Designing a minibinder against the copper chaperone CopZ

A phenylalanine in a loop is the most distinctive residue of the site on our target, the copper chaperone CopZ from Bacillaceae. Its ring lies between helical stretches that offer a mixture of small, polar and charged side chains. The binder is an 87-residue helical miniprotein. Every structure and binding outcome described here comes from computation, not experiment.

Target sequence: MQATLEVQGMTCENCETKVKQTLESFTGVTGVEVHLNTGSVDVIYDEAEVKLSELRQAVEAKGYRVVV

Starting binder sequence: SSSLEDQLLFPIDVKKDVILFNIKKATDPEAKKKAEKAVKDFVKEMTKKAKEAAKAAGNDPEARKKAKKKVKSEISDAADKIIDILS

Modelled complex:
């Protein structure tokens, strides 16, 4: 599965790394690409291992706003 | 070794933040109190498991891969049980 998260508040390079590491911490996430210029995060994941709602919530819990 | 240990500790931090995020949204004070106690135990127990697993896997690539999958699954399952307290 592939999804794009629109993440607000990624204003620095450390924020890109934190969001990427957060998503990669989940079993079943196989690809993460952060586009700082647009605030878009592309995620490739296995639906049997993890739900998109869990990934979104983890990013929100780190203090970012995720637009659905 | 520190790379594998860090890779196993970071998911604990992620799930801790998710649990705390859910506690903030919850409205039942008894469920919140129970979950707050449980998250402290979660961090302590999962940190212990992660460190032990990293040490046991050593430098064997297959053992490291298996340790990551198993420990992340245990962290996720334990965190889900705590979040269920709040639902």
């Amino acid at each position: 599965m592939q999804a794009t998260l629109e993440v607000q508040g990624m204003t620095c390079e450390n924020c890109e790394t934190k969001v990427k590491q957060t998503l990669e911490s989940f079993t079943g996430v196989t690809g993460v690409e952060v586009h700082l210029n647009t605030g878009s995060v592309d995620v490739i994941y296995d639906e049997a291992e993890v739900k998109l709602s869990e990934l979104r919530q983890a990013v929100e819990a780190k203090g970012y706003r995720v637009v659905v | 070794s520190s790379s594998l240990e860090d890779q196993l500790l970071f998911p604990i931090d992620v799930k801790k933040d998710v649990i705390l995020f859910n506690i903030k949204k919850a409205t039942d004070p008894e469920a919140k109190k129970k979950a707050e106690k449980a998250v402290k135990d979660f961090v302590k127990e999962m940190t212990k498991k992660a460190k032990e697993a990293a040490k046991a896997a050593g430098n064997d690539p297959e053992a490291r891969k298996k340790a990551k999958k198993k420990v992340k699954s245990e962290i996720s399952d334990a965190a889900d049980k705590i979040i269920d307290i709040l639902s």

In the starting model, the binder's first helix makes most of the contact. Its Phe10, Pro11, Val14 and Lys15 cover the target region formed by Gln21, Thr22, Ser25 and Phe26. Its Asp13, Asp17, Val18, Phe21 and Asn22 face the target helix that carries Gln57, Ala58, Glu60, Ala61 and Lys62. From the binder's third helix, Lys72 touches target Ser25, and Asp80 sits near the similarly charged target Glu54.

Each round makes a mutation in the parent sequence, meaning the best design so far. Mutations always refer to the binder.

Round 1. Lys32→Arg, when placed in the parent sequence, is predicted to leave binding where it was. This position is in the binder's second helix, where neither side chain keeps up any contact with the target, and the swap conserves the positive charge. Elsewhere, binder Lys72 gains a hydrogen bond to the backbone of target Ser25, with no evident benefit. The parent stays.

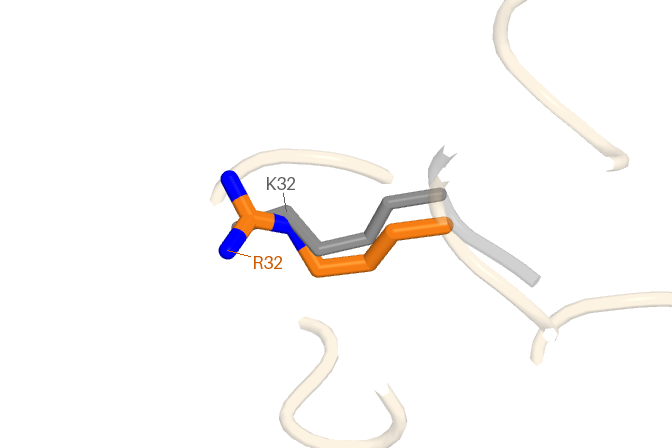
Lys32→Arg, with the old side chain in gray and the new one in orange; target residues, blue in these close-ups, are too distant to appear. The close-ups each come from a single predicted structure, whose polar contacts are dashed; the description keeps to bonds found in a majority of the models.

Round 2. The Lys40→Asp variant should bind about as well as the parent, according to the prediction. This mutation reverses a charge, but again on the second helix, where neither residue engages the target. The same hydrogen bond from binder Lys72 appears, again without shifting the outcome. The mutation is not kept.

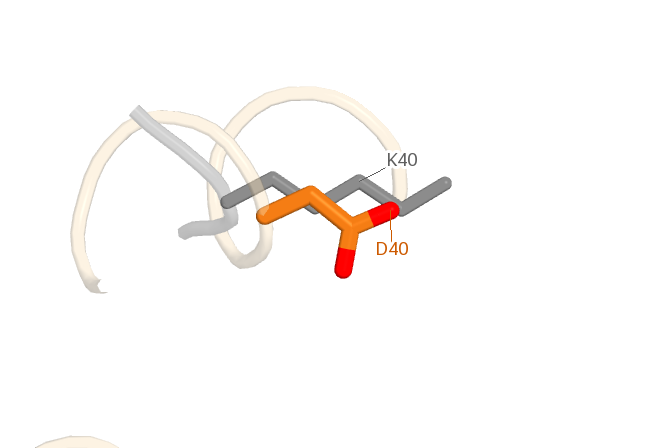
Lys40→Asp, with no target residue near enough to draw.

Round 3. Asp17→Glu is expected to weaken binding. In the parent, this first-helix aspartate rests against target Ala61 and forms a salt bridge with target Lys62. Glutamate keeps the charge and adds only a methylene group, yet the variant cannot be placed reliably on the target. One inference is that reach matters here as well as charge, though there is no dependable model in which to check it. Asp17 stays.

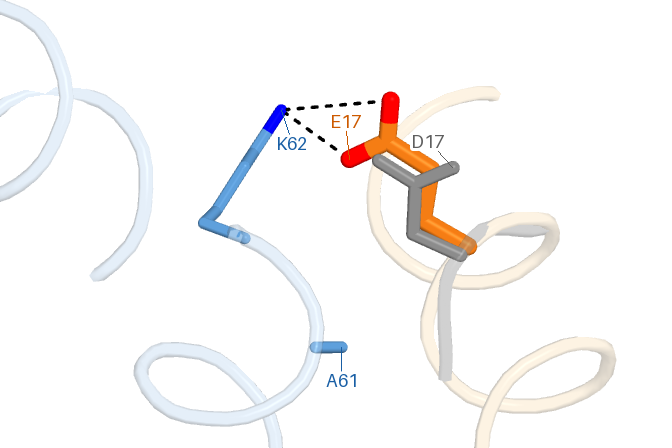
Asp17→Glu beside target Ala61 and Lys62.

Round 4. In the Asn22→Gly variant, the modelled interaction with the target is weakened. The first-helix asparagine makes a hydrogen bond to target Gln57, which glycine cannot replace. Binder Phe21 also loses its contact with Gln57, and binder Lys72 comes away from target Ser25. Because glycine both removes a side chain and tends to loosen a helix, the cost may extend beyond the missing bond. Asn22 is retained.

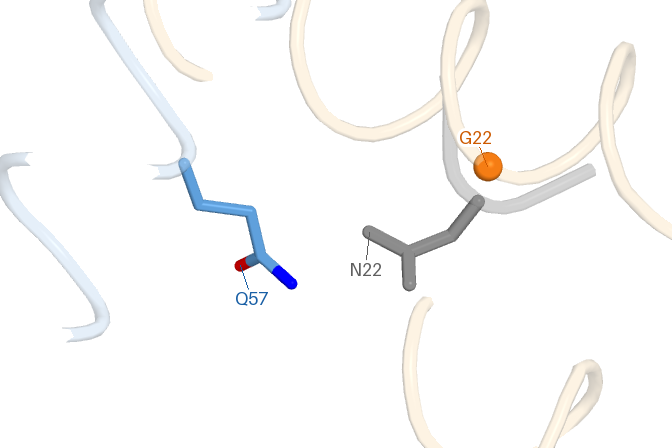
Asn22→Gly beside target Gln57.

Round 5. The Phe21→Gln variant probably binds worse, going by the prediction. The first-helix phenylalanine lies across target Gln57, Glu60 and Ala61, whereas glutamine holds on to Ala61 alone. Even polar residues such as glutamine and glutamate have methylene groups that a hydrophobic neighbor can cover, and a flexible amide seems a poor substitute for the ring in that job. The parent keeps Phe21.

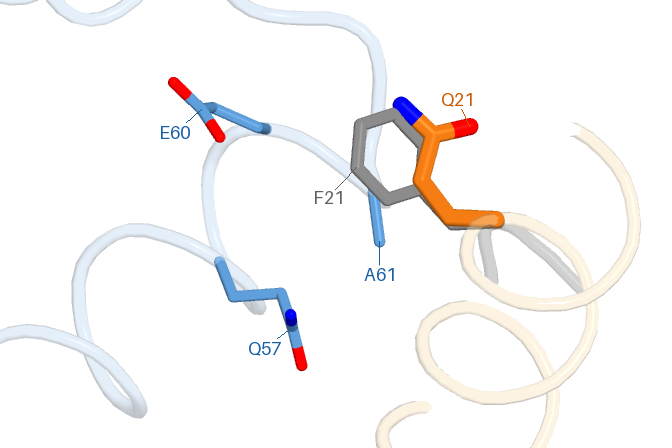
Phe21→Gln with target Gln57, Glu60 and Ala61.

Round 6. The complex with the Asp17→Lys variant is predicted to hold together far less tightly than the parent complex. The aspartate's salt bridge with target Lys62 becomes impossible, and no trustworthy binding arrangement emerges. Lysine would put a longer, positive side chain next to a positive partner. That fits with round 3: extra length alone appears costly, and extra length with reversed charge much more so. The mutation is dropped.

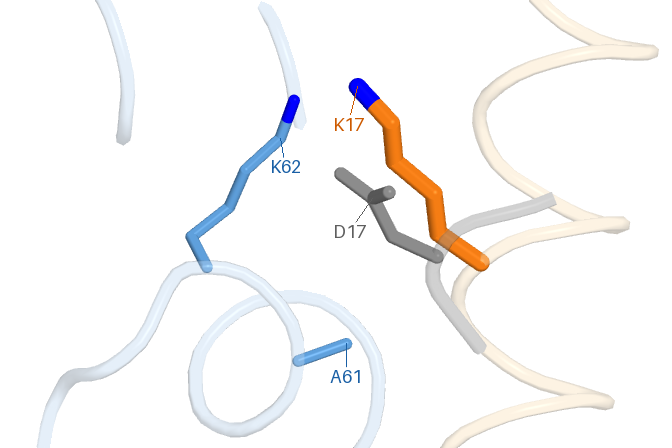
Asp17→Lys beside target Ala61 and Lys62.

Round 7. Val18→Met, when placed in the parent, shifts predicted binding favorably. Valine, on the first helix, touches target Gln57 and Ala58. Methionine keeps these contacts and extends to target Phe26, Glu54 and Ala61. Its longer, flexible, nonpolar side chain plausibly fills space between the target's loop and helix that valine leaves open. Binder Lys72 also trades its side-on contact with target Ser25 for the backbone hydrogen bond, although that bond brought no gain in earlier rounds. The Met18 variant becomes the parent sequence.

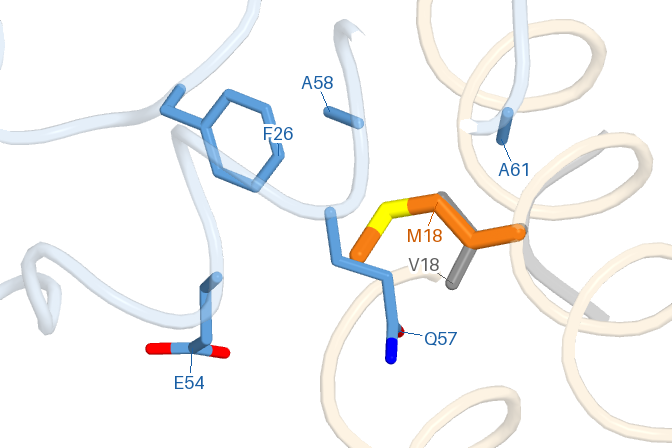
Val18→Met among target Phe26, Glu54, Gln57, Ala58 and Ala61.

Round 8. The Asp41→Glu variant should match the new parent in predicted binding. Neither acid makes lasting contact with the target from this second-helix position. The same lengthening is costly at binder position 17, which shows how much a conservative substitution depends on its surroundings. The parent is unchanged.

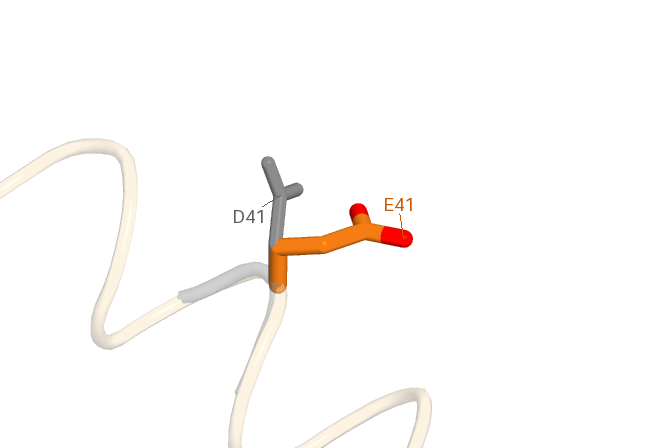
Asp41→Glu, with no target residue close enough to show.

Round 9. Ile83→Gly is expected to reduce binding. This third-helix isoleucine only grazes target Gln57, so the direct loss is small. However, binder Phe21 and Asn22 both lose their contacts with Gln57 too. The likely reading is that a bulky side chain at position 83 supports that part of the binder, and that glycine leaves it less well braced. Ile83 stays.

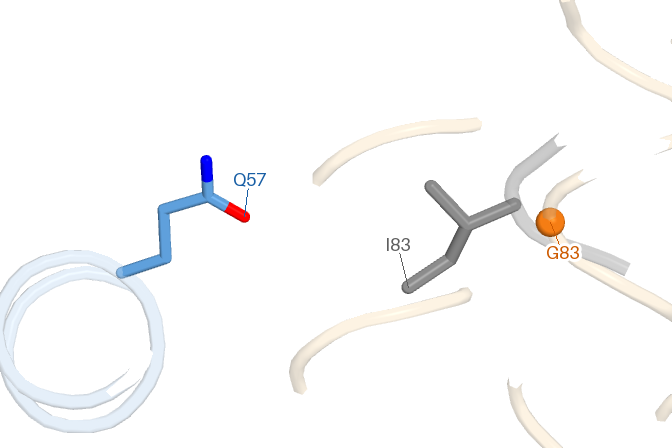
Ile83→Gly near target Gln57.

Round 10. In the Lys15→Glu variant, the computed interaction is greatly weakened. The first-helix lysine lies against target Phe26, while the glutamate variant yields no reliable model of the complex. Glutamate offers less hydrocarbon for the ring to lean on, and it would bring negative charge near target Glu54. Either effect could contribute, and this round cannot separate them. Lys15 is retained.

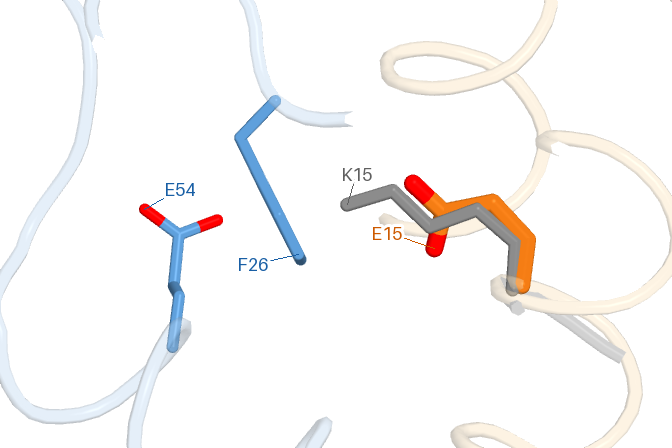
Lys15→Glu, with the variant laid onto the parent's pose, near target Phe26 and Glu54.

Round 11. The Phe21→Glu variant is likely to bind worse, as modelled. The ring's broad contact with target Gln57, Glu60 and Ala61 shrinks to a faint brush with Ala61. The hydrogen bonds from binder Asn22 to target Gln57 and from binder Lys72 to target Ser25 also disappear. Repulsion from Glu60 may play a part, but neutral glutamine fares poorly too, so lost hydrophobic cover is the simpler explanation. Phe21 stays.

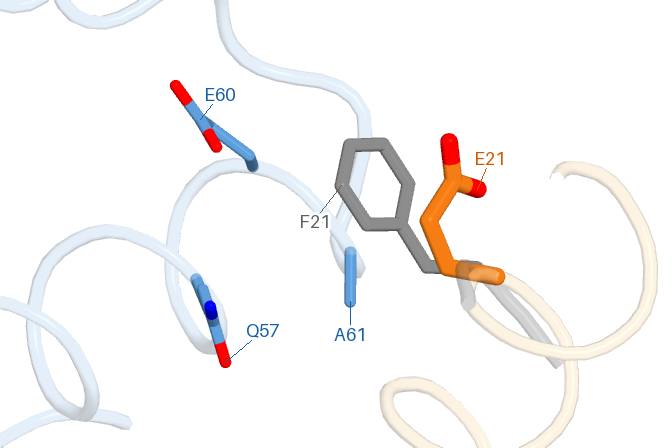
Phe21→Glu facing target Gln57, Glu60 and Ala61.

Round 12. The complex with the Phe21→Tyr variant is predicted to be about as tight as the parent's. Tyrosine preserves the ring's contacts with target Gln57, Glu60 and Ala61, and its hydroxyl adds a hydrogen bond to Glu60. An exposed hydrogen bond often gains little because both partners give up water to form it, which may be the case here. The parent stands.

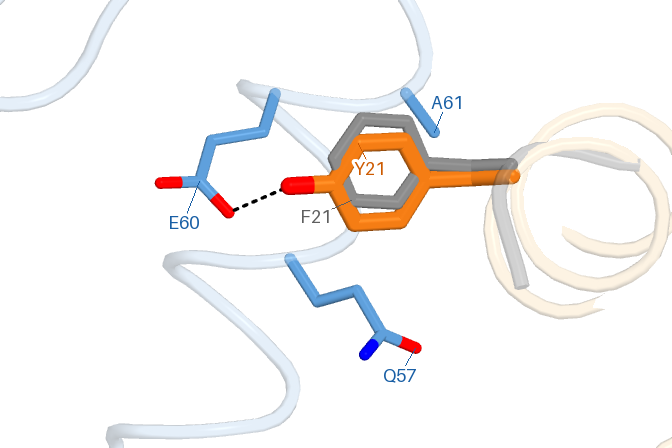
Phe21→Tyr against target Gln57, Glu60 and Ala61.

Round 13. Lys40→Asp, now placed in the parent that carries Met18, leaves predicted binding where it was. As in round 2, neither side chain holds a contact with the target, so the charge at this second-helix position appears unimportant in both backgrounds. It is not carried forward.

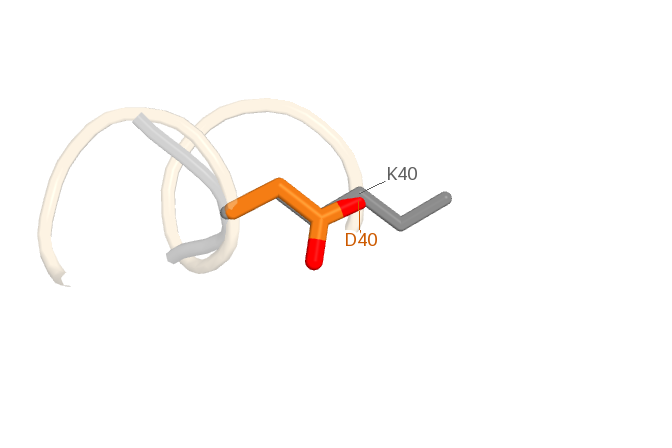
Lys40→Asp in the Met18 background, with no target residue in range.

Round 14. The Lys32→Arg variant of this parent should, by prediction, bind equally well. Arginine offers more hydrogen-bonding groups than lysine, but from this second-helix position it again finds no target partner for them. Lys32 remains.

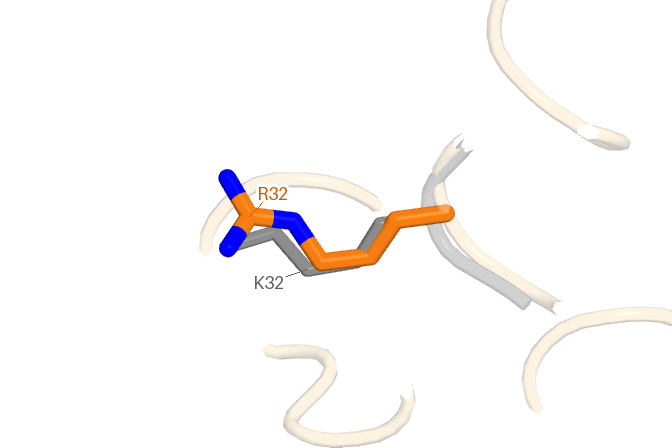
Lys32→Arg in the Met18 background, with no target residue near enough to draw.

Round 15. Ile83→Leu is expected to leave binding as is. Leucine gives up isoleucine's marginal contact with target Gln57, but the neighboring contacts lost with glycine survive. This supports the inference from round 9 that position 83 supplies hydrophobic bulk and helical support, while its direct touch on the target is dispensable. The parent keeps Ile83.

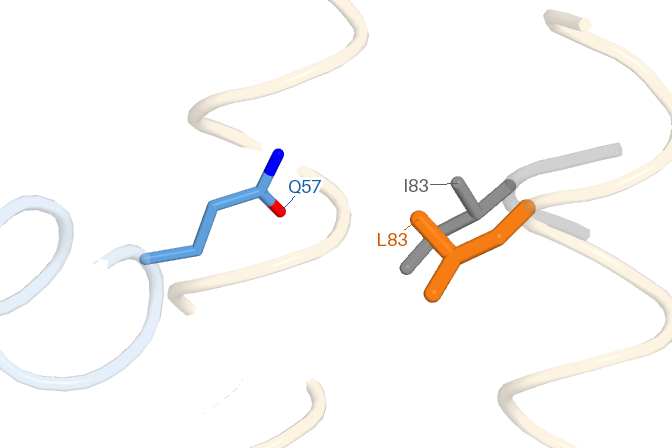
Ile83→Leu near target Gln57.

Round 16. In the Pro11→Tyr variant, the predicted interaction is greatly strengthened. In the current parent, this first-helix proline only skims target Ser25. Tyrosine settles against both Ser25 and Phe26, giving the target's ring an aromatic neighbor. Binder Lys15 also gains a salt bridge with target Glu54, and binder Asp80 no longer sits close to that acid. Added packing and better charge pairing probably both help, and replacing proline restores a backbone NH that may steady the helix. The variant with Tyr11 and Met18 becomes the parent sequence.

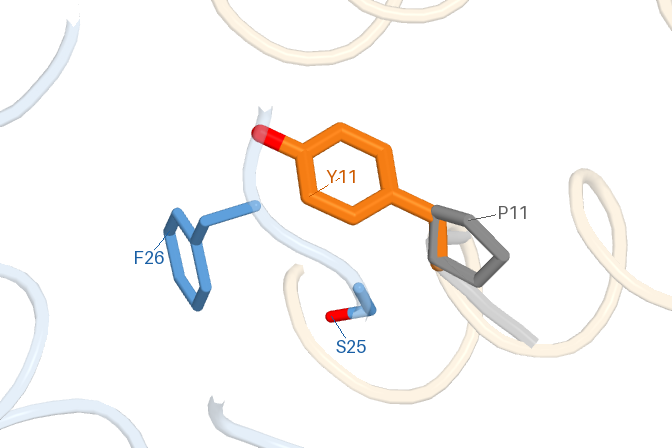
Pro11→Tyr beside target Ser25 and Phe26.

Round 17. The Phe21→Leu variant probably binds about as well as this parent, judging from the model. Leucine covers target Glu60 and Ala61 but not Gln57, and the hydrogen bond from binder Asn22 to Gln57 is lost. At least in this background, neither an aromatic ring nor that bond seems essential. This also suggests that the cost in round 4 may owe something to glycine itself. Phe21 stays.

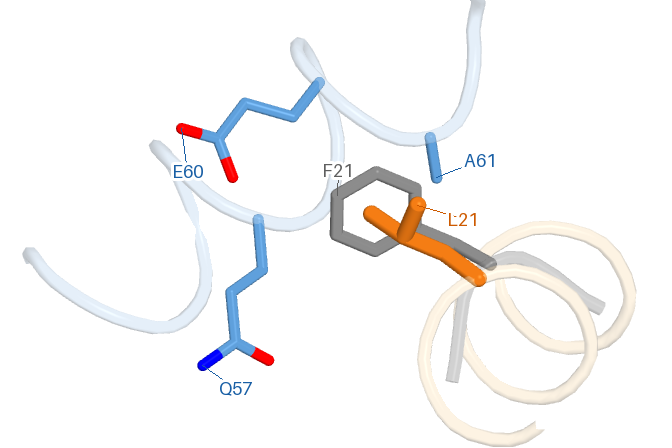
Phe21→Leu with target Gln57, Glu60 and Ala61.

Round 18. The complex with the Phe10→His variant is computed to be roughly as tight as the parent's. Here the first-helix phenylalanine spans target Gln21, Thr22 and Ser25, while the smaller, more polar histidine touches only Gln21. The contacts do not explain why this retreat costs nothing evident. The mutation is not adopted.

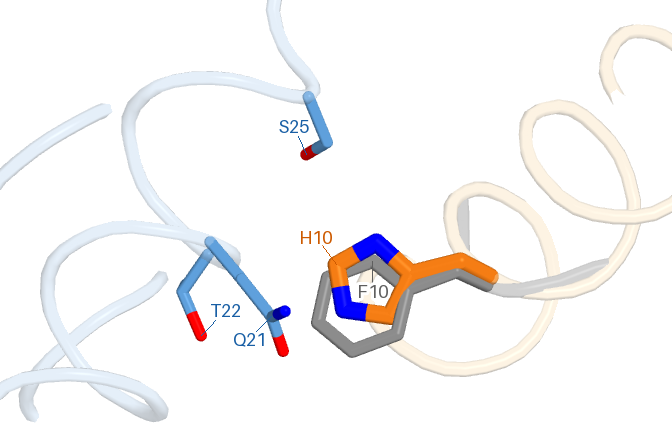
Phe10→His with target Gln21, Thr22 and Ser25.

Round 19. Phe21→Trp, when placed in the parent, leaves predicted binding essentially unchanged. Like leucine, tryptophan lies over target Glu60 and Ala61 and gives up Gln57. The larger ring is accommodated without benefit, consistent with a patch that needs hydrophobic cover but is permissive about its shape. The parent is retained.

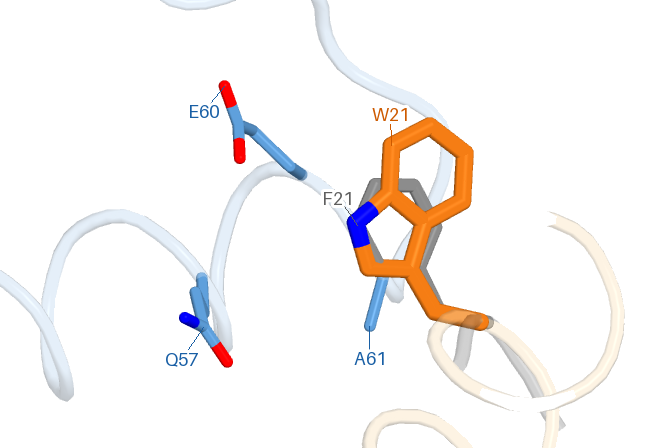
Phe21→Trp with target Gln57, Glu60 and Ala61.

The best design overall is the one from round 16, carrying Pro11→Tyr + Val18→Met. It is predicted to bind far better than the starting design, and its interface is modelled with confidence.

Final binder sequence: SSSLEDQLLFYIDVKKDMILFNIKKATDPEAKKKAEKAVKDFVKEMTKKAKEAAKAAGNDPEARKKAKKKVKSEISDAADKIIDILS

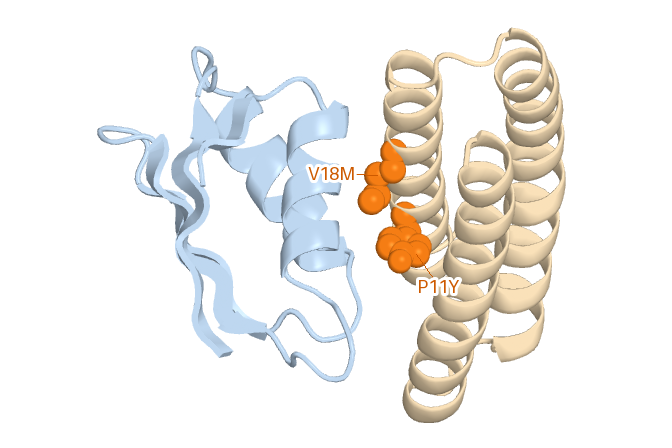
The whole final complex, with the target in pale blue, the binder in pale orange, and the mutated side chains Tyr11 and Met18 as orange spheres.

For this target, the predictions favor a binder helix that combines nonpolar cover with well-placed charges. At binder position 11 they favor tyrosine, which joins Val14 against target Phe26. At position 18 they favor the reach of methionine, which in the final model rests on target Gln57, Ala58 and Ala61. Position 21 calls for a sizable hydrophobic side chain over target Glu60 and Ala61, with phenylalanine, tyrosine, leucine and tryptophan all serving. Position 10 accepts histidine as well as phenylalanine.

The favored charges are a short acid, Asp17, opposite target Lys62, and a base, Lys15, opposite target Glu54. The final model also pairs binder Asp13 with target Lys62 and binder Lys69 with target Glu49, and bonds binder Lys72 to the backbone of target Ser25, though no round mutates these residues. Asn22 and a bulky residue at binder position 83 are worth keeping near target Gln57.

The predictions argue against reversing the charge at binder positions 15 or 17, lengthening Asp17, putting glutamine or glutamate at 21, or placing glycine at 22 or 83. The mutations tried at second-helix positions 32, 40 and 41 make little predicted difference, so effort is better spent on the face that meets the target.